# Interface mutations in a minibinder against a CENP-V/GFA domain-containing protein

A phenylalanine set between a glycine and a proline marks the C-terminal loop of the target, a CENP-V/GFA domain-containing protein. The binding site combines this loop with nonpolar strand residues and other proline-bearing loops.

Target sequence: MLEGSCLCGAVRYEVIADPGPIIHCHCHTCRKAHGAAFSSVMPVARDAFRWTAGEEALNRFESSTGKFRHFCTKCGSQIMAERVNQPVVLLRLGCLDTEIEGNPLGHIWRSDCASWYDPKDALPEYPEGFPAK

Starting minibinder, 67 residues: GRRAREERRRRAAIAIRRHLEELYPHDASQMTERAMAKLVFLLVLMAEEDGLDDPREVMRVWQRIIQ

Backbone model:
Amino acid sequence: MLEGSCLCGAVRYEVIADPGPIIHCHCHTCRKAHGAAFSSVMPVARDAFRWTAGEEALNRFESSTGKFRHFCTKCGSQIMAERVNQPVVLLRLGCLDTEIEGNPLGHIWRSDCASWYDPKDALPEYPEGFPAK
Amino acid sequence: GRRAREERRRRAAIAIRRHLEELYPHDASQMTERAMAKLVFLLVLMAEEDGLDDPREVMRVWQRIIQ
Repeated sequence: MLEGSCLCGAVRYEVIADPGPIIHCHCHTCRKAHGAAFSSVMPVARDAFRWTAGEEALNRFESSTGKFRHFCTKCGSQIMAERVNQPVVLLRLGCLDTEIEGNPLGHIWRSDCASWYDPKDALPEYPEGFPAK
Repeated sequence: GRRAREERRRRAAIAIRRHLEELYPHDASQMTERAMAKLVFLLVLMAEEDGLDDPREVMRVWQRIIQ
């Protein structure tokens, strides 16, 4: 079971599943939404995710059609994102409290990367999303 | 039924896993079997929801979801 919370602790969630893969997204939207060089994302099954406290402190921003980024209105933490009608939700791992064994897949949207940060890990890097071919 | 759905999922998982290993042979070789199984499971769920049979289309939709 995974547990997470916002910075102030008002919003909490749990995921009744084992950890999924980790993806680091450098797109402009992720950088701005998180105030960071990239967002660390873990997709999990929607039916395994539930809010356990503080739903009343949540709001969401539709960053593109059908994509919602949920944040705590008290402290600003970006907690989880989802696309409508998808069976997967996206944890923003900065809010994860559970210690996990990492399963990093790589860095996506490196074409949007910040000029002041270049990862030195050995992970694959993709200029946009993962290639289809 | 339940057995038919499980068989469709199993076939989809095999096809998707093969496709991932072809696209990302280095990444696939560095992942634990457990991590690969979790990724494949999530991709199968998405493929079912969207009615997708082609692993290439599954990957295209996947990248829109995770962005």

Structures are computed rather than measured, as is each judgment that a mutation strengthens, weakens or maintains binding. Initially, the binder's third helix lies against target Pro43 and Pro87, its fourth helix meets target Ile23, and its Tyr24 touches target Phe130. Each candidate is made from, and compared with, the best design so far.

## Lysine 38 to glutamine and methionine 46 to valine

This candidate ranks far better, and both third-helix mutations are carried forward. Gln38 stays against target Gly20 but leaves Pro19. Val46 rests on target Pro87, which methionine only grazed, while binder Trp62 and Ile65 gain target Val88. The compact valine may let the helices sit closer, although neither mutation is tested alone.

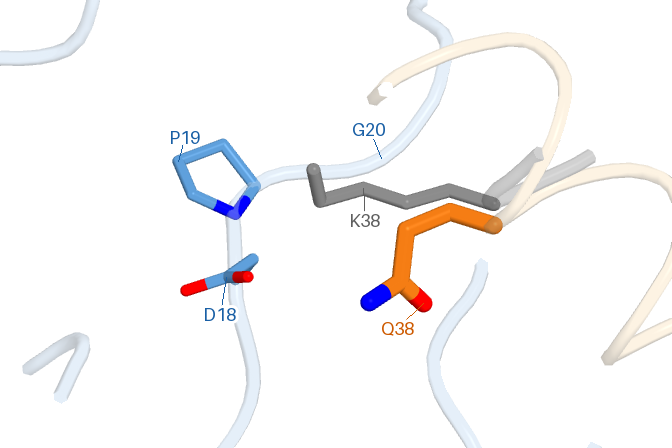
Lysine 38 to glutamine beside target Asp18, Pro19 and Gly20, with the old side chain gray, the new one orange and target residues blue. Only one of the repeated predictions is pictured each time, with dashes for its possible hydrogen bonds; a bond that most other predictions lack is treated as absent in the text.

## Glutamate 49 to histidine

The ranking is essentially unchanged, so glutamate stays. On the third helix, His49 keeps the contact with target Pro87 and adds Asn85. Binder Tyr24 and Asp50 lose their hydrogen bonds to the target, which may offset that gain.

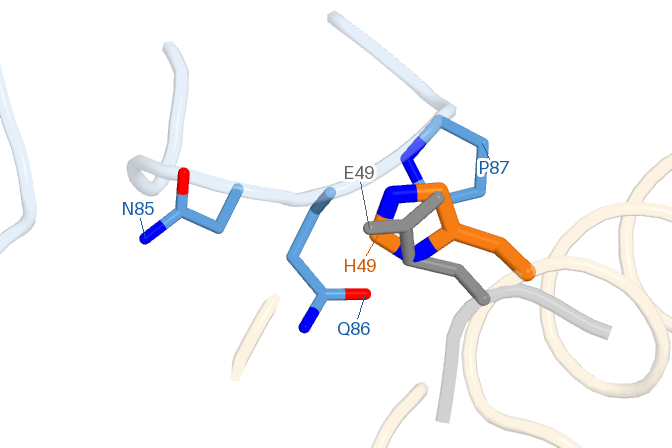
Glutamate 49 to histidine near target Asn85, Gln86 and Pro87.

## Leucine 23 to proline and isoleucine 66 to methionine

The pair ranks far worse and is dropped. Beforehand, Leu23 skims the target's tail and Ile66 lies against target Ile23 and Pro43. Afterwards, the binder cannot be placed reliably. Proline may distort the end of the first helix, or flexible methionine may fit poorly where the fourth helix meets the strands.

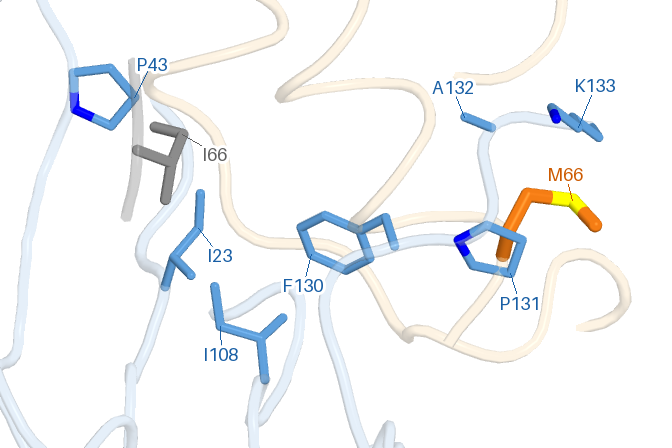
Isoleucine 66 to methionine, overlaid on the earlier design's pose, with target Ile23, Pro43, Ile108 and Phe130.

## Arginine 60 to glutamine and arginine 64 to glutamine

Removing these fourth-helix charges leaves the rank about the same, and both arginines remain. Position 60 gives up only a marginal contact with target Ala132. Position 64 still hydrogen-bonds to target Arg83 through its backbone, which plausibly makes the side chain replaceable.

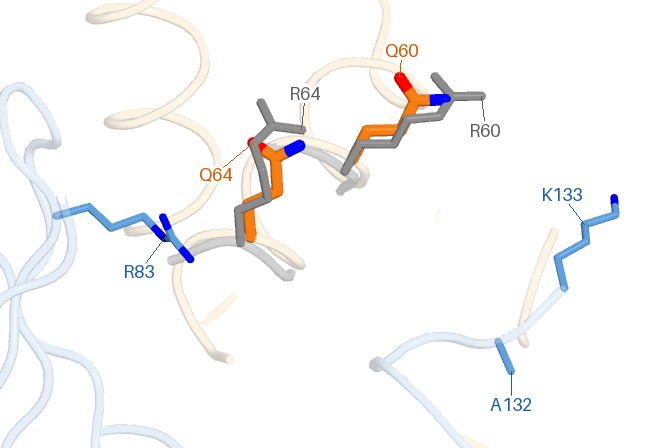
Arginine 60 to glutamine and arginine 64 to glutamine, with target Arg83, Ala132 and Lys133.

## Leucine 42 to tryptophan and isoleucine 66 to leucine

This candidate ranks far worse and is set aside. Trp42, on the third helix, touches the same target residues as leucine: Pro43, Val44, Ala45 and Val88. Leu66 keeps target Ile23 and trades Pro43 for Ile108 and Phe130, while binder Tyr24 loses its hydrogen bond to target Pro131. These contacts hardly explain so large a fall, though crowding by tryptophan or leucine's different branching could contribute.

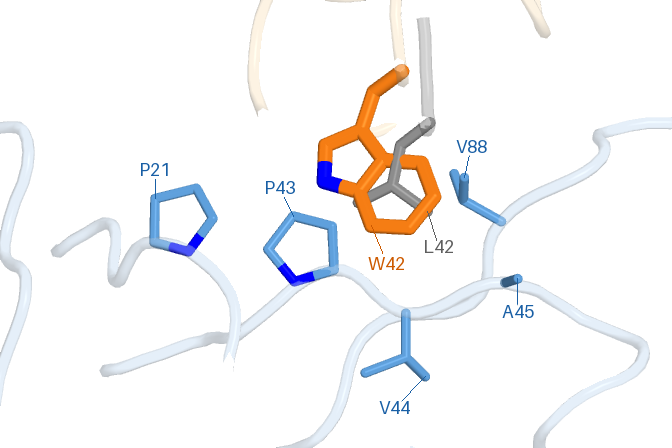
Leucine 42 to tryptophan among target Pro43, Val44, Ala45 and Val88.

## Valine 46 to tryptophan and aspartate 50 to leucine

With these third-helix mutations the design ranks far worse, and neither is kept. Val46 sits on target Pro87 and Asp50 hydrogen-bonds to target Gln86, whereas the candidate has no dependable binding arrangement. Tryptophan may be too bulky here, and a leucine side chain cannot form that bond.

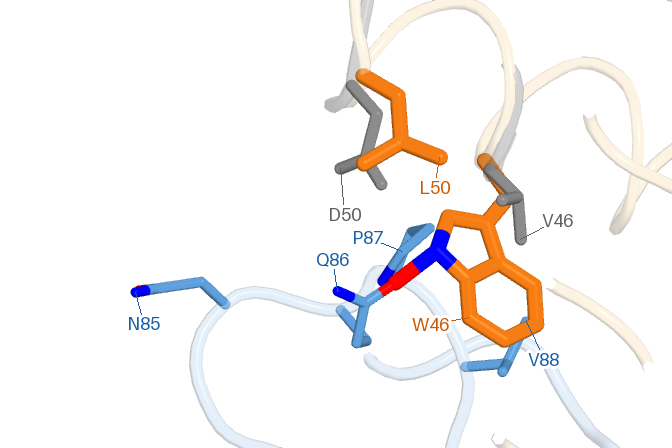
Valine 46 to tryptophan and aspartate 50 to leucine, with target Gln86, Pro87 and Val88.

## Leucine 23 to glutamate

This mutation ranks better and joins the best design so far. Where leucine only brushed the target's tail, Glu23 lies against target Lys133 and hydrogen-bonds to it through its own backbone. Binder His19 and Tyr24 also bond to the backbone of Lys133, although some packing on target Pro87, Pro124 and Tyr126 is lost. A negative charge may help draw in the lysine, but no salt bridge appears.

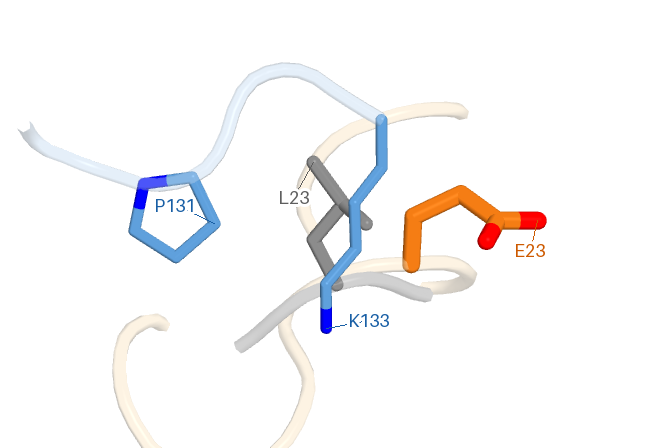
Leucine 23 to glutamate beside target Pro131 and Lys133.

## Glutamine 67 to leucine

Changing the binder's last residue ranks worse, so glutamine is retained. Leu67 still touches target Trp109, keeps a backbone hydrogen bond to target Lys67 and adds contact with Cys27. However, the hydrogen bonds to target Trp109 and Arg83 disappear, suggesting that nonpolar contact cannot replace polar pairing here.

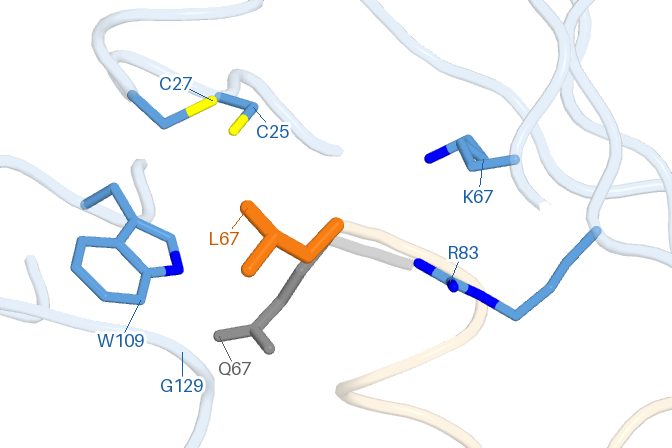
Glutamine 67 to leucine among target Cys27, Lys67, Arg83 and Trp109.

## Aspartate 27 to methionine and isoleucine 65 to leucine

Together these rank better, and both are carried forward. On the second helix, Met27 gives up aspartate's hydrogen bond to target Tyr126 but spans target Phe130 and, newly, Leu105, two nonpolar partners that suit methionine. On the fourth helix, Leu65 keeps target Gln86 and exchanges Val88 for Arg83. Bonding to target Lys133 also rearranges, now using the backbones of binder Glu22 and Glu23. The gain cannot be assigned to either mutation alone.

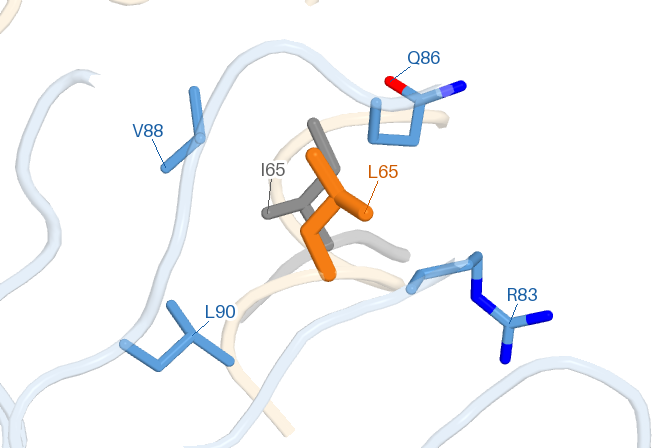
Isoleucine 65 to leucine near target Arg83, Gln86, Val88 and Leu90.

## Glutamate 22 to phenylalanine and leucine 39 to arginine

The candidate ranks about level and is not adopted. Phe22, on the first helix, loses the backbone bond to target Lys133. Arg39, on the third, touches target Pro21 as leucine did, probably through its hydrocarbon stem. Binder Gln38 gains a bond to the backbone of target Pro43 and binder Trp62 switches partners, so gains and losses may cancel.

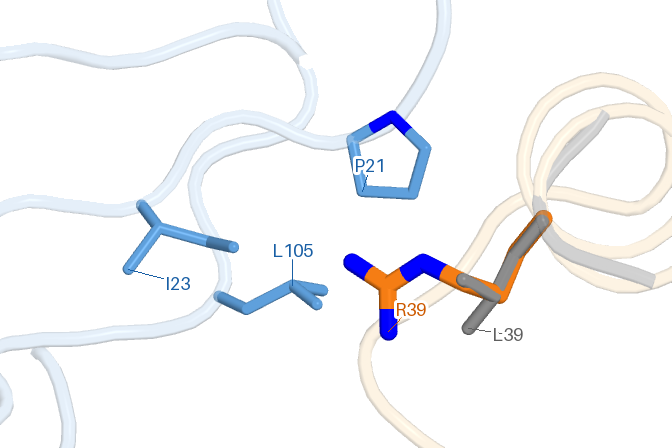
Leucine 39 to arginine with target Pro21, Ile23 and Leu105.

## Methionine 31 to leucine

Little changes in the ranking, and methionine stays. Either side chain reaches from this binder loop to target Pro21 and Leu105, although binder Ala35 loses Pro21. Nonpolar residues of similar size seem interchangeable here.

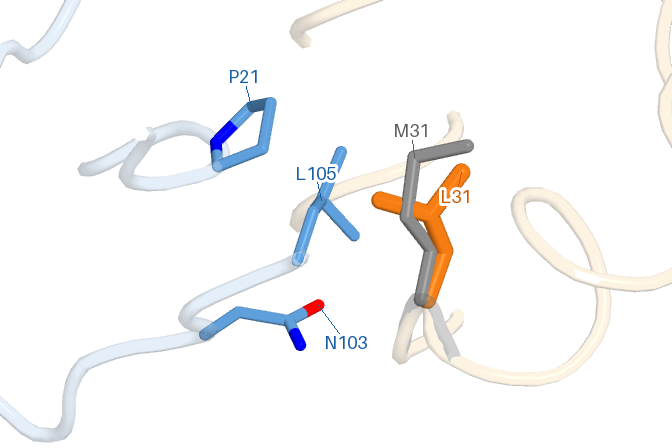
Methionine 31 to leucine near target Pro21, Asn103 and Leu105.

## Glutamate 22 to tyrosine and glutamate 23 to alanine

This pair ranks about the same, leaving both glutamates in place. Tyr22 leans on target Lys133 instead of bonding to it, while Ala23 preserves the backbone-to-backbone bond with that lysine. Binder Gln30 gains contact with target Leu105. The charge at position 23 therefore appears dispensable in this setting.

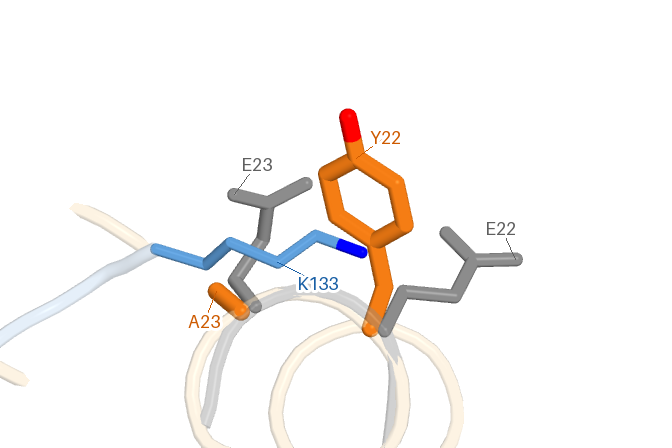
Glutamate 22 to tyrosine and glutamate 23 to alanine beside target Lys133.

## Glutamate 49 to arginine and leucine 65 to isoleucine

The rank holds roughly steady, and neither mutation is kept. Arg49 retains target Asn85 and Pro87 and adds a hydrogen bond to the Asn85 backbone. Ile65 returns from target Arg83 to Val88. Tolerance of this reversal hints that Met27 matters more in the earlier pair, although Arg49 could mask a loss.

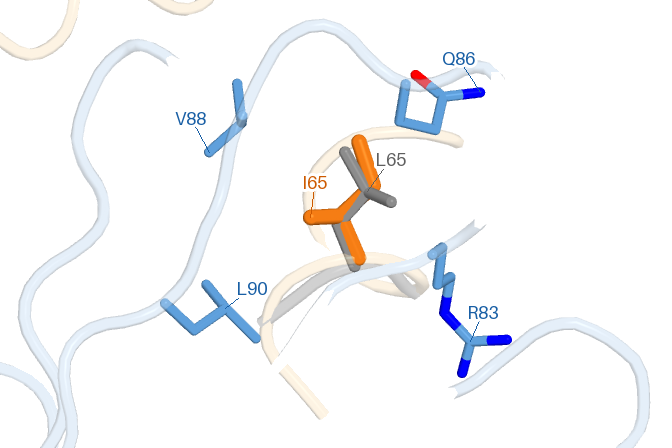
Leucine 65 to isoleucine with target Arg83, Gln86, Val88 and Leu90.

## Glutamate 22 to glutamine and arginine 64 to methionine

These mutations rank on a par with the best design so far, which stands. Gln22 loses the backbone bond to target Lys133. Met64 removes a positive charge close to target Arg83 but also most of the contact with it, so reduced repulsion may balance the lost interactions.

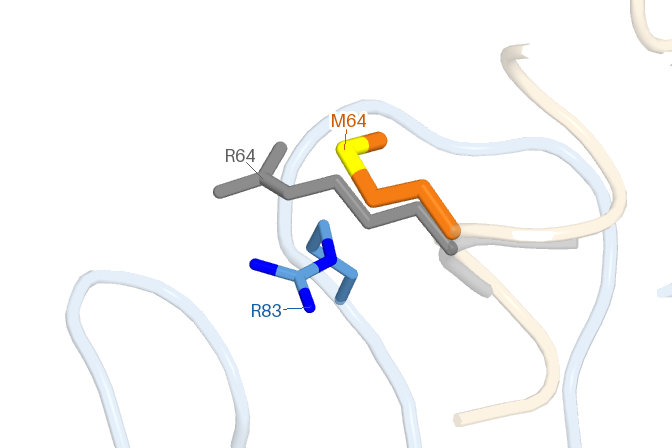
Arginine 64 to methionine beside target Arg83.

## Methionine 27 to glycine and isoleucine 66 to threonine

The candidate ranks far worse and is discarded. Gly27 has no side chain to span target Leu105 and Phe130, and the smaller, polar Thr66 loses isoleucine's close fit with target Ile23, Ile108 and Phe130. Binder Tyr24 also leaves Phe130, and the backbone bonds to target Lys133 vanish. Lost nonpolar packing is a likely cause, though each mutation's share is unknown.

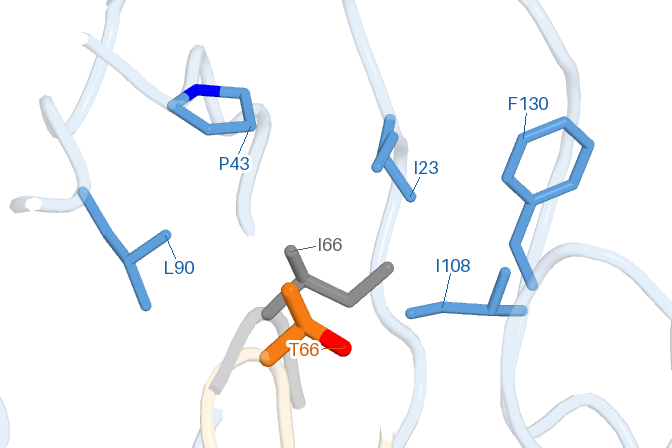
Isoleucine 66 to threonine among target Ile23, Leu90, Ile108 and Phe130.

## Histidine 26 to proline and glutamate 49 to arginine

No clear change in rank follows, and the pair is not adopted. Pro26 loses histidine's contact with target Pro124, and binder Leu45 leaves target Ala45, while Arg49 again bonds to the backbone of target Asn85. Proline may be tolerated because it falls in the first turn of the second helix.

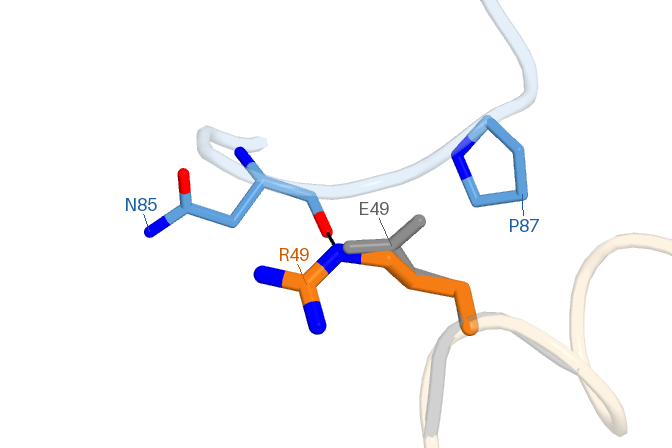
Glutamate 49 to arginine near target Asn85 and Pro87.

## The best design overall

The best design combines leucine 23 to glutamate, aspartate 27 to methionine, lysine 38 to glutamine, methionine 46 to valine and isoleucine 65 to leucine. It ranks far better than the start, and its interface is predicted with confidence.

Final sequence: GRRAREERRRRAAIAIRRHLEEEYPHMASQMTERAMAQLVFLLVLVAEEDGLDDPREVMRVWQRLIQ

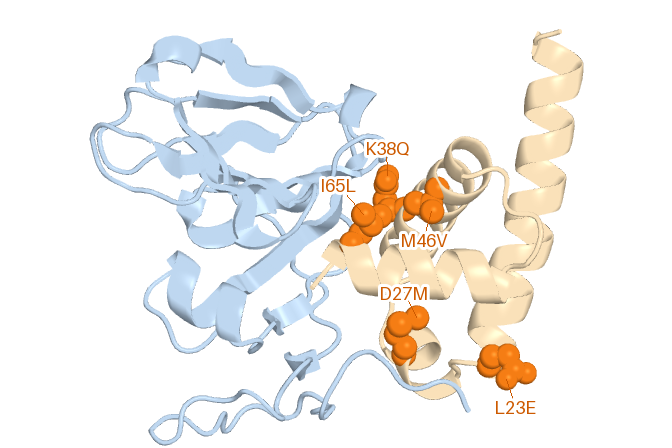
The final complex, with the target pale blue, the binder pale orange and side chains that differ from the start as orange spheres.

## What this target wants from a binder

The predictions favor medium-sized nonpolar side chains at the core: Leu42 on target Pro43 to Ala45 and Val88, Val46 on target Pro87, Met27 across target Leu105 and Phe130, and Ile66 on target Ile23, Ile108 and Phe130. Most of this evidence comes from paired mutations. Binder Tyr24, Trp62 and Gln63 also surround Phe130 but are never varied.

At the edges, the favored designs have Gln38 by target Gly20, Asp50 bonded to target Gln86, Gln67 beside target Trp109, and glutamate or alanine at position 23, with its backbone bonded to target Lys133. Binder positions 22, 26, 31, 39, 49, 60 and 64 tolerate the substitutions tried, and position 65 accepts leucine or isoleucine.

The predictions disfavor leucine at binder position 67. They also weigh against the pairs that put tryptophan at 42 or 46, leucine at 50, proline at 23 or glycine at 27, and against every tested pair that replaces Ile66.